Designing a minibinder against a DUF349 domain-containing protein

The target is a DUF349 domain-containing protein from Methanosarcinaceae, possibly one domain of it: MPIKEEIDSQIMDLWDEIFDLDDKSKEELEAKYAEWREVEPRLGEGVDEFVMHIESMKGISDESMLIYKEVKEIKVRYKQQKDEIQAKIDALNKEKERI

The starting minibinder is: SEEEIAKELKDLAEEMAEKAELKDDEVDEDEAEEIAKRMMEDIEFLKGKDDEGLRRVKMRVGAIMAKLKKDSKVFKALAPVHRAFREALA

Predicted starting complex, target first:
């Protein structure tokens, strides 16, 4: 098998890992949003918009704020994992260019 | 038949390779998605029956995707196909 084809195969297996993380992230966030809706009457269906403004809003309960922090931590954790995989993809693309 | 499905899967992969050569705005997104759905059905049928054939087409699809930007229509259509290959061969 040519070296470039082997590198392409490794790159696409890494993209599969990114896609798996996207699915897991979506599942974990949706479960957390369900918990949040039980204690945050203003949340509704527009979670992304609410998250953009929550820190400037008044009257947010401690429980709602705790869940907000957990949502942020979930997003950061998955982004960090995907960034690590992307770095591997970038290194393989650079290696492919040298040959 | 198994042989007919294996040929169809290979032909569908080459059809997507042709679309990958087009400018992204020239790609019919609905058609690419339909081809991808048919490929995933063929992969499920061939699972456990023609692993070597599945590996060869998986490599071809990976090579196509490796040349594409991740936000392109063809890449997006093939992403679930490539995952389906990996799951079928796991």
């Amino acid at each position: 098998m040519p070296i470039k084809e082997e590198i392409d195969s490794q790159i696409m297996d890494l993209w599969d890992e990114i896609f798996d993380l996207d699915d897991k992230s979506k599942e974990e966030l949706e479960a957390k949003y369900a918990e949040w809706r039980e204690v945050e009457p203003r949340l509704g269906e527009g979670v992304d918009e609410f998250v953009m403004h929550i820190e400037s809003m008044k009257g947010i309960s401690d429980e709602s704020m705790l869940i907000y922090k957990e949502v942020k931590e979930i997003k950061v954790r998955y982004k960090q994992q995907k960034d690590e995989i992307q770095a591997k993809i970038d290194a393989l693309n650079k290696e492919k260019e040298r040959i | 038949s198994e042989e007919e499905i294996a040929k169809e899967l290979k032909d569908l992969a080459e059809e997507m390779a042709e679309k990958a050569e087009l400018k992204d705005d020239e790609v019919d997104e609905d058609e690419a998605e339909e081809i991808a759905k048919r490929m995933m059905e063929d992969i499920e049928f061939l699972k456990g029956k023609d692993d070597e054939g599945l590996r060869r087409v998986k490599m071809r699809v990976g090579a196509i995707m490796a040349k594409l930007k991740k936000d392109s229509k063809v890449f997006k259509a093939l992403a679930p196909v490539h995952r389906a290959f990996r799951e079928a061969l796991a």

Every structure and binding effect here is inferred by computation, not observed in an experiment.

Q: The starting binder has no reliable pose, so its contacts are unknown. Is predicted binding lower or higher after changing its Ala79 to Ile and Arg83 to Lys, both in helix 4?

A: Far higher, and this variant becomes the parent, the design that further substitutions build on. Both new side chains rest against target Phe19, and Lys83 forms a salt bridge with target Asp23. The larger Ile plausibly covers the aromatic ring better than Ala, though neither substitution can take sole credit.

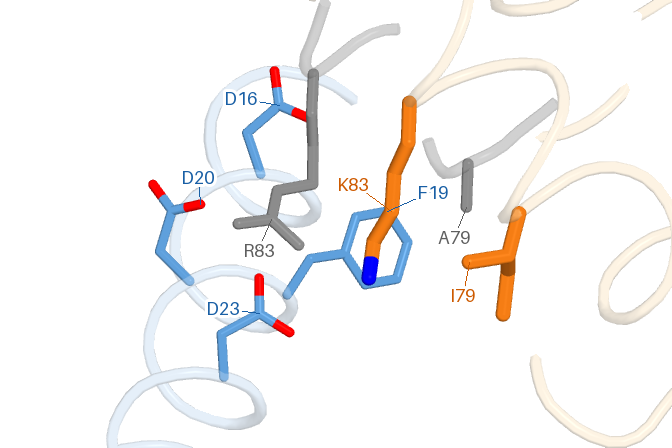
Ala79 to Ile and Arg83 to Lys near target Phe19 and Asp23, with old side chains gray, new ones orange and target residues blue. Throughout, dashed lines are the polar contacts of just the one model drawn; the discussion ignores those that don't recur across predictions.

Q: The binder's loop residue Lys70 touches target Trp15. In helix 4, Phe75 meets target Trp15 and Phe19, and Arg86 pairs with target Asp16 and Asp20. Do Lys70 to Ser, Phe75 to Val and Arg86 to Met make a better predicted binder?

A: No, far worse, so the parent stays. The binder can no longer be placed reliably, perhaps because it gives up aromatic packing and charge pairing at once.

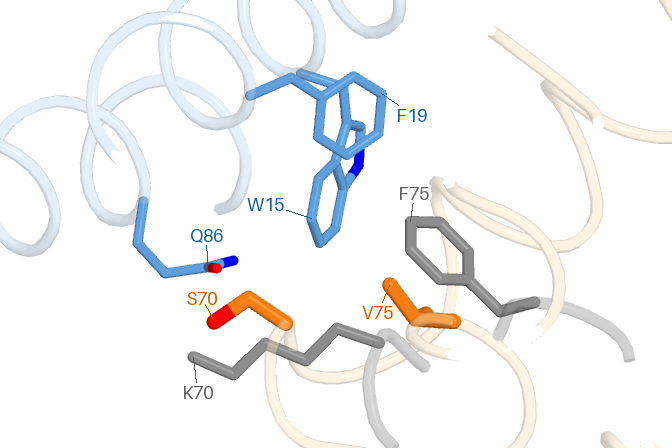
Lys70 to Ser and Phe75 to Val near target Trp15 and Phe19.

Q: Binder Ala63, in helix 3, grazes target Asp8, Phe75 meets the target's two aromatic rings, and Lys83 contacts target Phe19 and Asp23. What do Ala63 to Arg, Phe75 to Leu and Lys83 to Gln do to the modelled interaction?

A: They loosen it greatly, leaving no dependable pose. Leu lacks a flat ring and neutral Gln cannot form a salt bridge, so either may contribute.

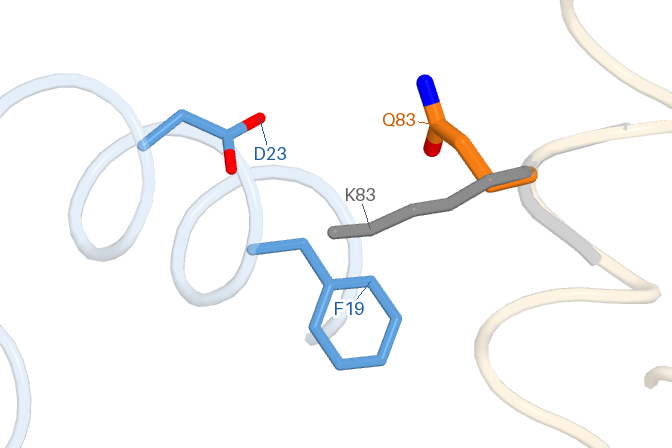
Lys83 to Gln, laid onto the parent's pose, near target Phe19 and Asp23.

Q: Binder Gly62, in helix 3, just brushes target Met12, while Phe75 lies against target Trp15 and Phe19. With Gly62 to Tyr and Phe75 to Ile, is predicted binding stronger or weaker?

A: Much weaker, with the placement uncertain. Tyr may crowd a close approach to the target, and Ile may be a poor stand-in for the ring.

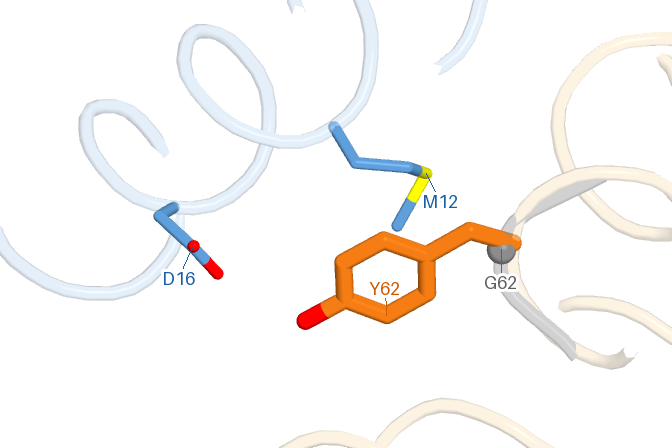
Gly62 to Tyr, laid onto the parent's pose, near target Met12 and Asp16.

Q: Binder Met65, in helix 3, nestles against target Met12. Which way does predicted affinity move with Met65 to Gly?

A: Sharply downward. Gly hardly reaches Met12, and the binder shifts. Its Lys58 picks up target Ser9 and Asp13, and its Met59 meets target Glu6, but its Ala66 loses target Ile11 and its His82 loses target Asp16. The nonpolar Met65 side chain appears to anchor the pose.

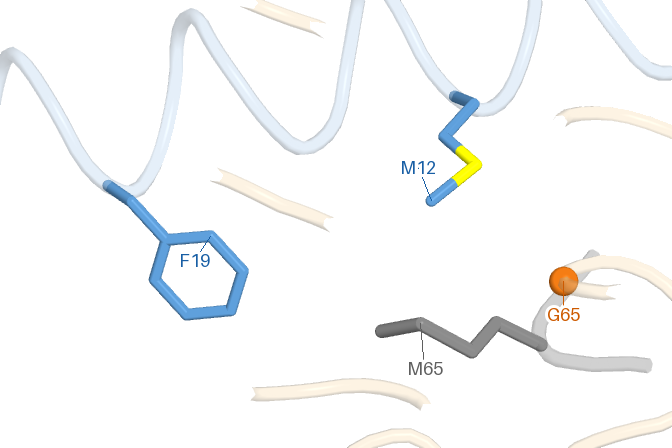
Met65 to Gly near target Met12 and Phe19.

Q: Back in the parent, Met65 touches target Met12, Phe75 the target's aromatic pair, and Arg86 target Asp16 and Asp20. Is computed binding lower or higher after Met65 to Gln, Phe75 to Met and Arg86 to Gly?

A: Far lower, and no trustworthy pose emerges. Added polarity, a missing ring and a lost charge are all possible causes.

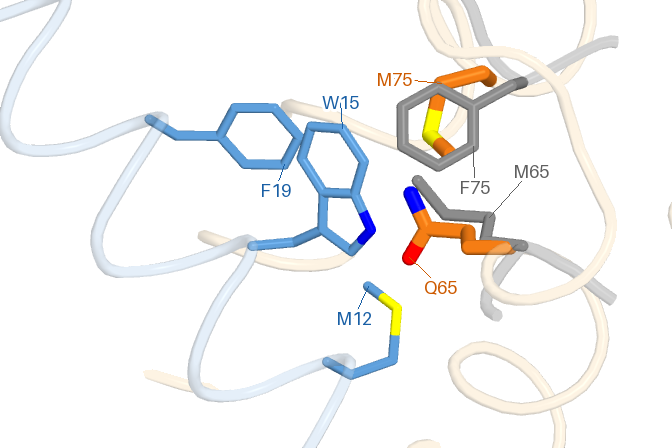
Met65 to Gln and Phe75 to Met near target Met12, Trp15 and Phe19.

Q: In binder helix 3, Met65 contacts target Met12, and Ala66 contacts target Asp8 and Ile11. Is the variant with Met65 to Trp and Ala66 to Val predicted to bind better?

A: No, much worse, with no settled placement. Both side chains grow, and together they may exceed the room available.

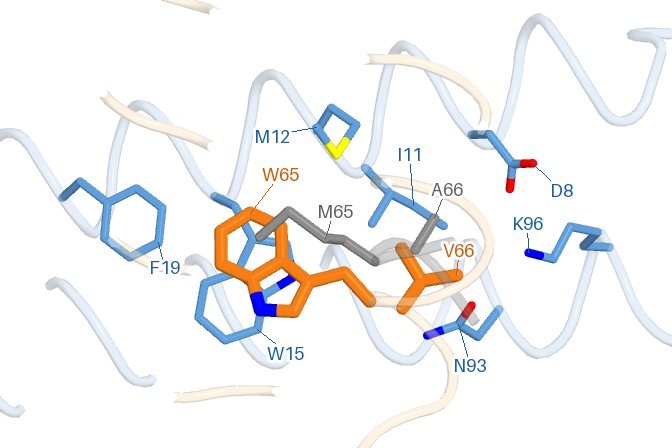
Met65 to Trp and Ala66 to Val near target Asp8, Ile11, Met12 and Trp15.

Q: Binder Ala66 sits against target Asp8 and Ile11, and Arg86 bridges to target Asp16 and Asp20. What do Ala66 to Tyr and Arg86 to Gln do to the predicted interaction?

A: They loosen it severely, and the pose becomes unreliable. Tyr may be too large here, although its effect cannot be separated from the loss of charge.

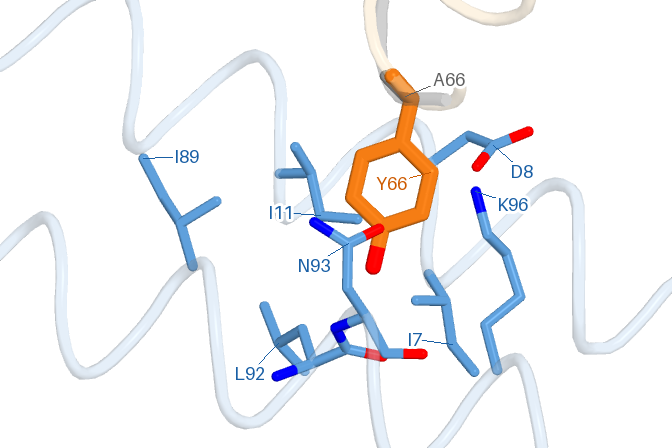
Ala66 to Tyr, laid onto the parent's pose, near target Asp8, Ile11 and Lys96.

Q: In binder helix 3, Arg56 has no lasting target contact and Ala66 meets target Asp8 and Ile11. In helix 4, His82 touches target Met12 and Phe19 and hydrogen-bonds to Asp16. With Arg56 to Gln, Ala66 to Val and His82 to Arg, is expected binding stronger or weaker?

A: Stronger, and this is the new parent. Gln56 stays unengaged, Val66 adds target Met12, and Arg82 forms salt bridges with target Asp13 and Asp16. Binder Met59 reaches target Met1, and Met65 gains target Phe19 as Lys83 loses it. Fuller packing and charge matching may both help. Since Val66 is accommodated here, Trp65 looks the likelier problem in their earlier pairing.

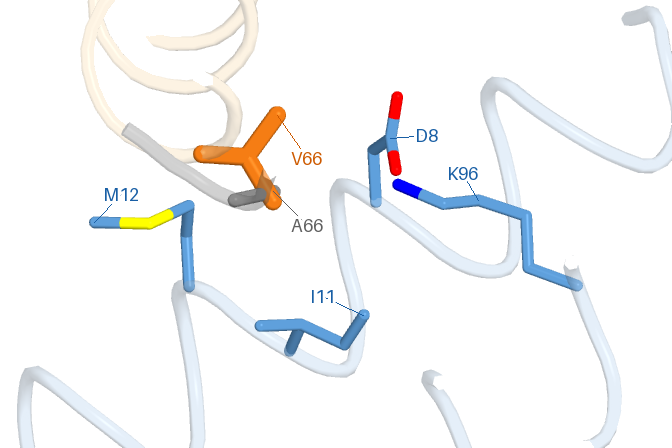
Ala66 to Val near target Asp8, Ile11 and Met12.

Q: Binder Gly62 skims target Met12, and Met65 now contacts target Met12 and Phe19. Which way does modelled affinity move with Gly62 to Met and Met65 to Phe?

A: Steeply downward, without a credible pose. Extra bulk on this face of helix 3 may hold the proteins apart.

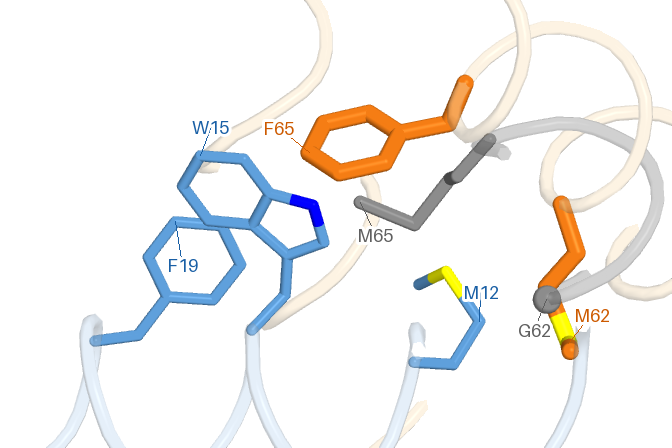
Gly62 to Met and Met65 to Phe near target Met12, Trp15 and Phe19.

Q: Lys70, in the binder's loop, leans on target Trp15. Is predicted binding lower or higher after Lys70 to Pro?

A: Higher, and Pro70 joins the parent. It keeps the Trp15 contact, while binder Arg82 gains packing with target Met12. Proline's ring often sits well against aromatic faces, and its restricted backbone may steady the loop.

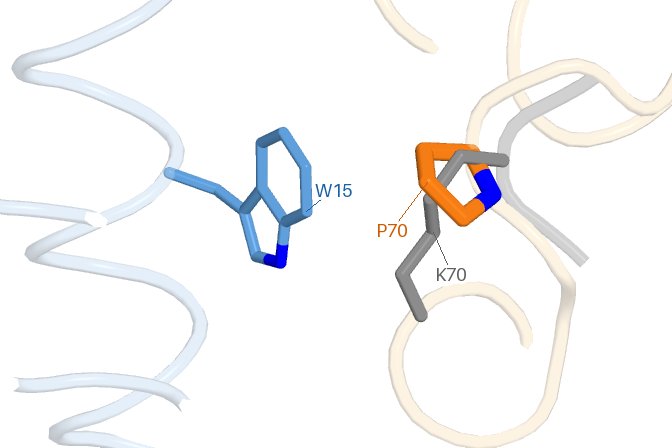
Lys70 to Pro beside target Trp15.

Q: Glu18, in binder helix 1, makes no consistent contact with the target. Is the Glu18 to Lys variant predicted to be the better binder?

A: No, comparable, and the parent is kept. Lys makes no consistent contact either, which probably explains why reversing the charge matters so little.

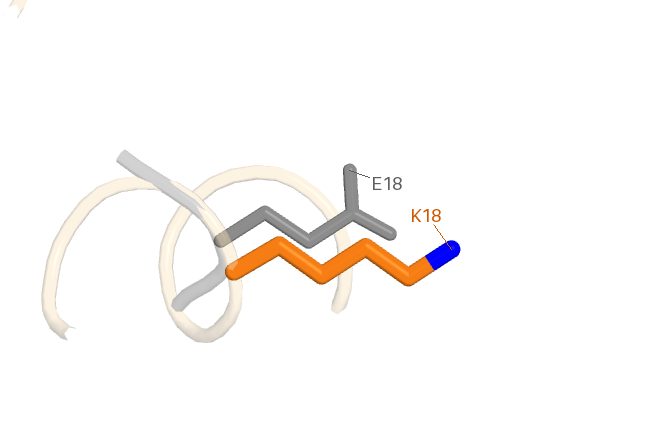
Glu18 to Lys, with no target residue close enough to draw.

Q: The parent's Val66 presses against target Asp8 and Ile11. What does the reversion Val66 to Ala do to the computed interaction?

A: It loosens it, so Val stays. Ala touches target Asp8 and Met12 but misses Ile11. This step isolates a benefit of Val, probably its reach to that nonpolar side chain.

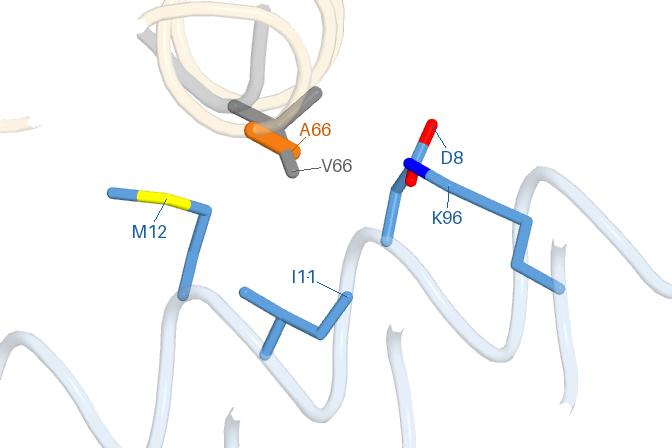
Val66 to Ala near target Asp8, Ile11 and Met12.

Q: Binder Arg86 holds salt bridges with target Asp16 and Asp20. With Arg86 to Asn, is predicted binding stronger or weaker?

A: Neither; it is about equal, and the parent keeps Arg. Asn hydrogen-bonds to target Asp16. The salt bridges thus seem dispensable, at least when a polar contact remains, which cautions against blaming earlier combined losses on this position.

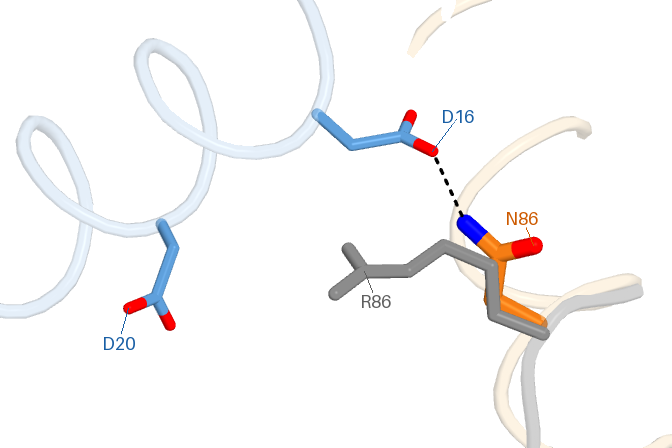
Arg86 to Asn near target Asp16 and Asp20.

Q: Binder Met65 contacts target Met12 and Phe19, Val66 target Asp8 and Ile11, and Arg82 target Met12, Asp13 and Asp16. Which way does expected affinity move with Met65 to Leu, Val66 to Ile and Arg82 to Lys?

A: Far downward, leaving the pose in doubt. Each substitution preserves chemical class, so exact shape or reach probably matters at one or more of these positions.

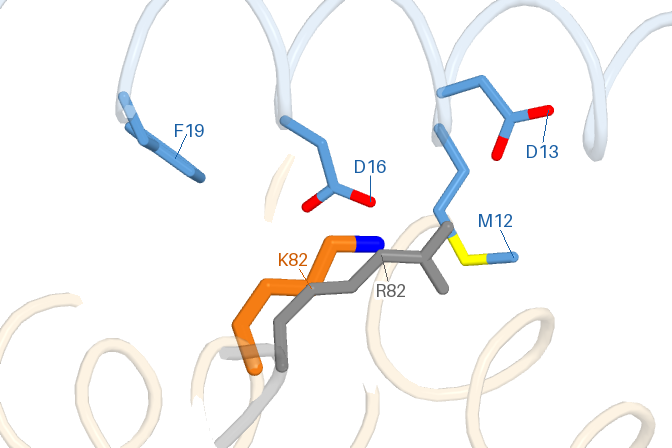
Arg82 to Lys near target Met12, Asp13 and Asp16.

Q: Asp51, in binder helix 3, has no regular partner on the target. Is modelled binding lower or higher after Asp51 to Arg?

A: Essentially the same, and the parent stands. Arg finds no partner either, suggesting that positive charge does little for this acidic site unless it is well placed.

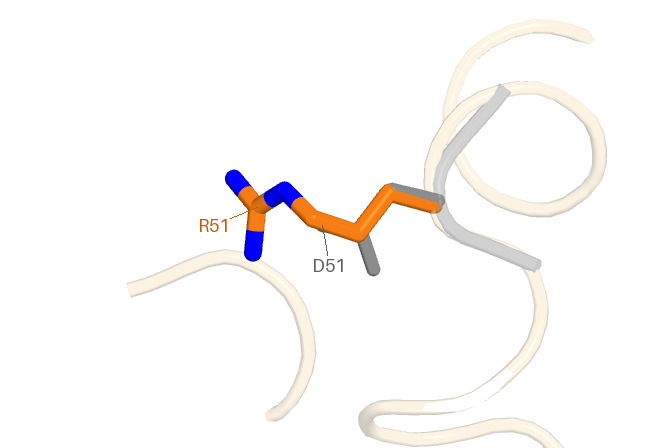
Asp51 to Arg, with no target residue near enough to show.

Q: Binder Gly62 makes only glancing contact with target Met12. Does Gly62 to Met alone give a better predicted binder?

A: No, a far worse one. Met62 contacts target Asp8, Ser9 and Met12, but binder Met65 loses target Phe19 and Val66 loses target Ile11. The added side chain seems to displace more valuable packing.

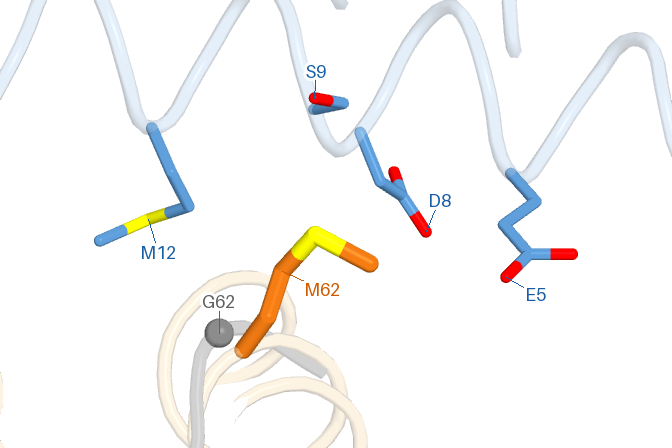
Gly62 to Met near target Asp8, Ser9 and Met12.

Q: Binder Met65 touches target Met12 and shares target Phe19 with Ile79, while Arg86 pairs with target Asp16 and Asp20. What do Met65 to Trp, Ile79 to Thr and Arg86 to Lys do to the predicted interaction?

A: They loosen it drastically, and no convincing pose remains. Bulky Trp and the more polar Thr may spoil the fit around Phe19.

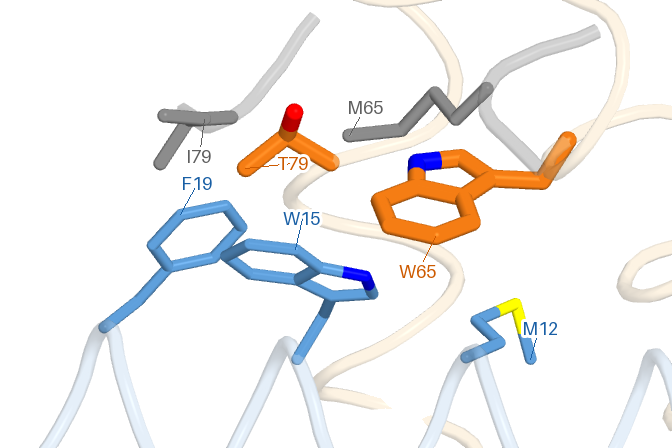
Met65 to Trp and Ile79 to Thr near target Met12, Trp15 and Phe19.

The best design overall carries Arg56 to Gln, Ala66 to Val, Lys70 to Pro, Ala79 to Ile, His82 to Arg and Arg83 to Lys. It has a confidently modelled interface and is predicted to bind far better than the start.

Its sequence is: SEEEIAKELKDLAEEMAEKAELKDDEVDEDEAEEIAKRMMEDIEFLKGKDDEGLRQVKMRVGAIMVKLKPDSKVFKALIPVRKAFREALA

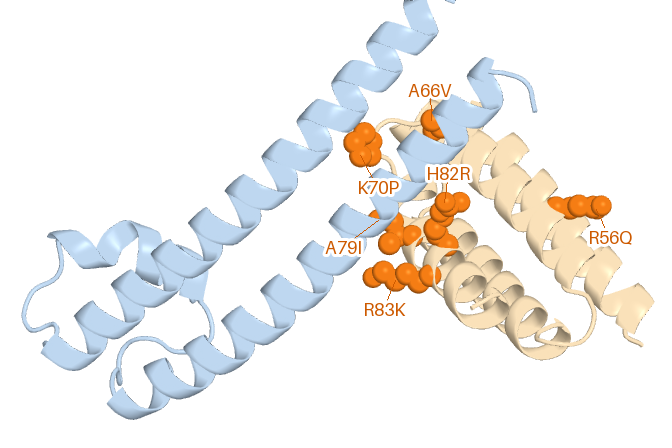
The final complex, with the target pale blue, the binder pale orange and side chains that differ from the start as orange spheres.

For this target, the predictions favor closely fitted nonpolar side chains over its Ile11, Met12, Trp15 and Phe19. The binder supplies flexible Met65, compact Val66, Pro70 in the loop, aromatic Phe75 and branched Ile79. Alongside them, the predictions favor positive Arg82 facing target Asp13 and Asp16, and Lys83 facing target Asp23, while binder position 86 accepts either Arg or Asn. The preferences at 75, 79, 82 and 83 are less certain because they rest on combined substitutions.

In the binder, the predictions argue against adding bulk at Gly62, stripping the side chain from Met65 or shrinking Val66 and, more tentatively, against placing large rings at 65 or 66 or replacing Phe75. Charge reversals away from the interface offer no predicted gain.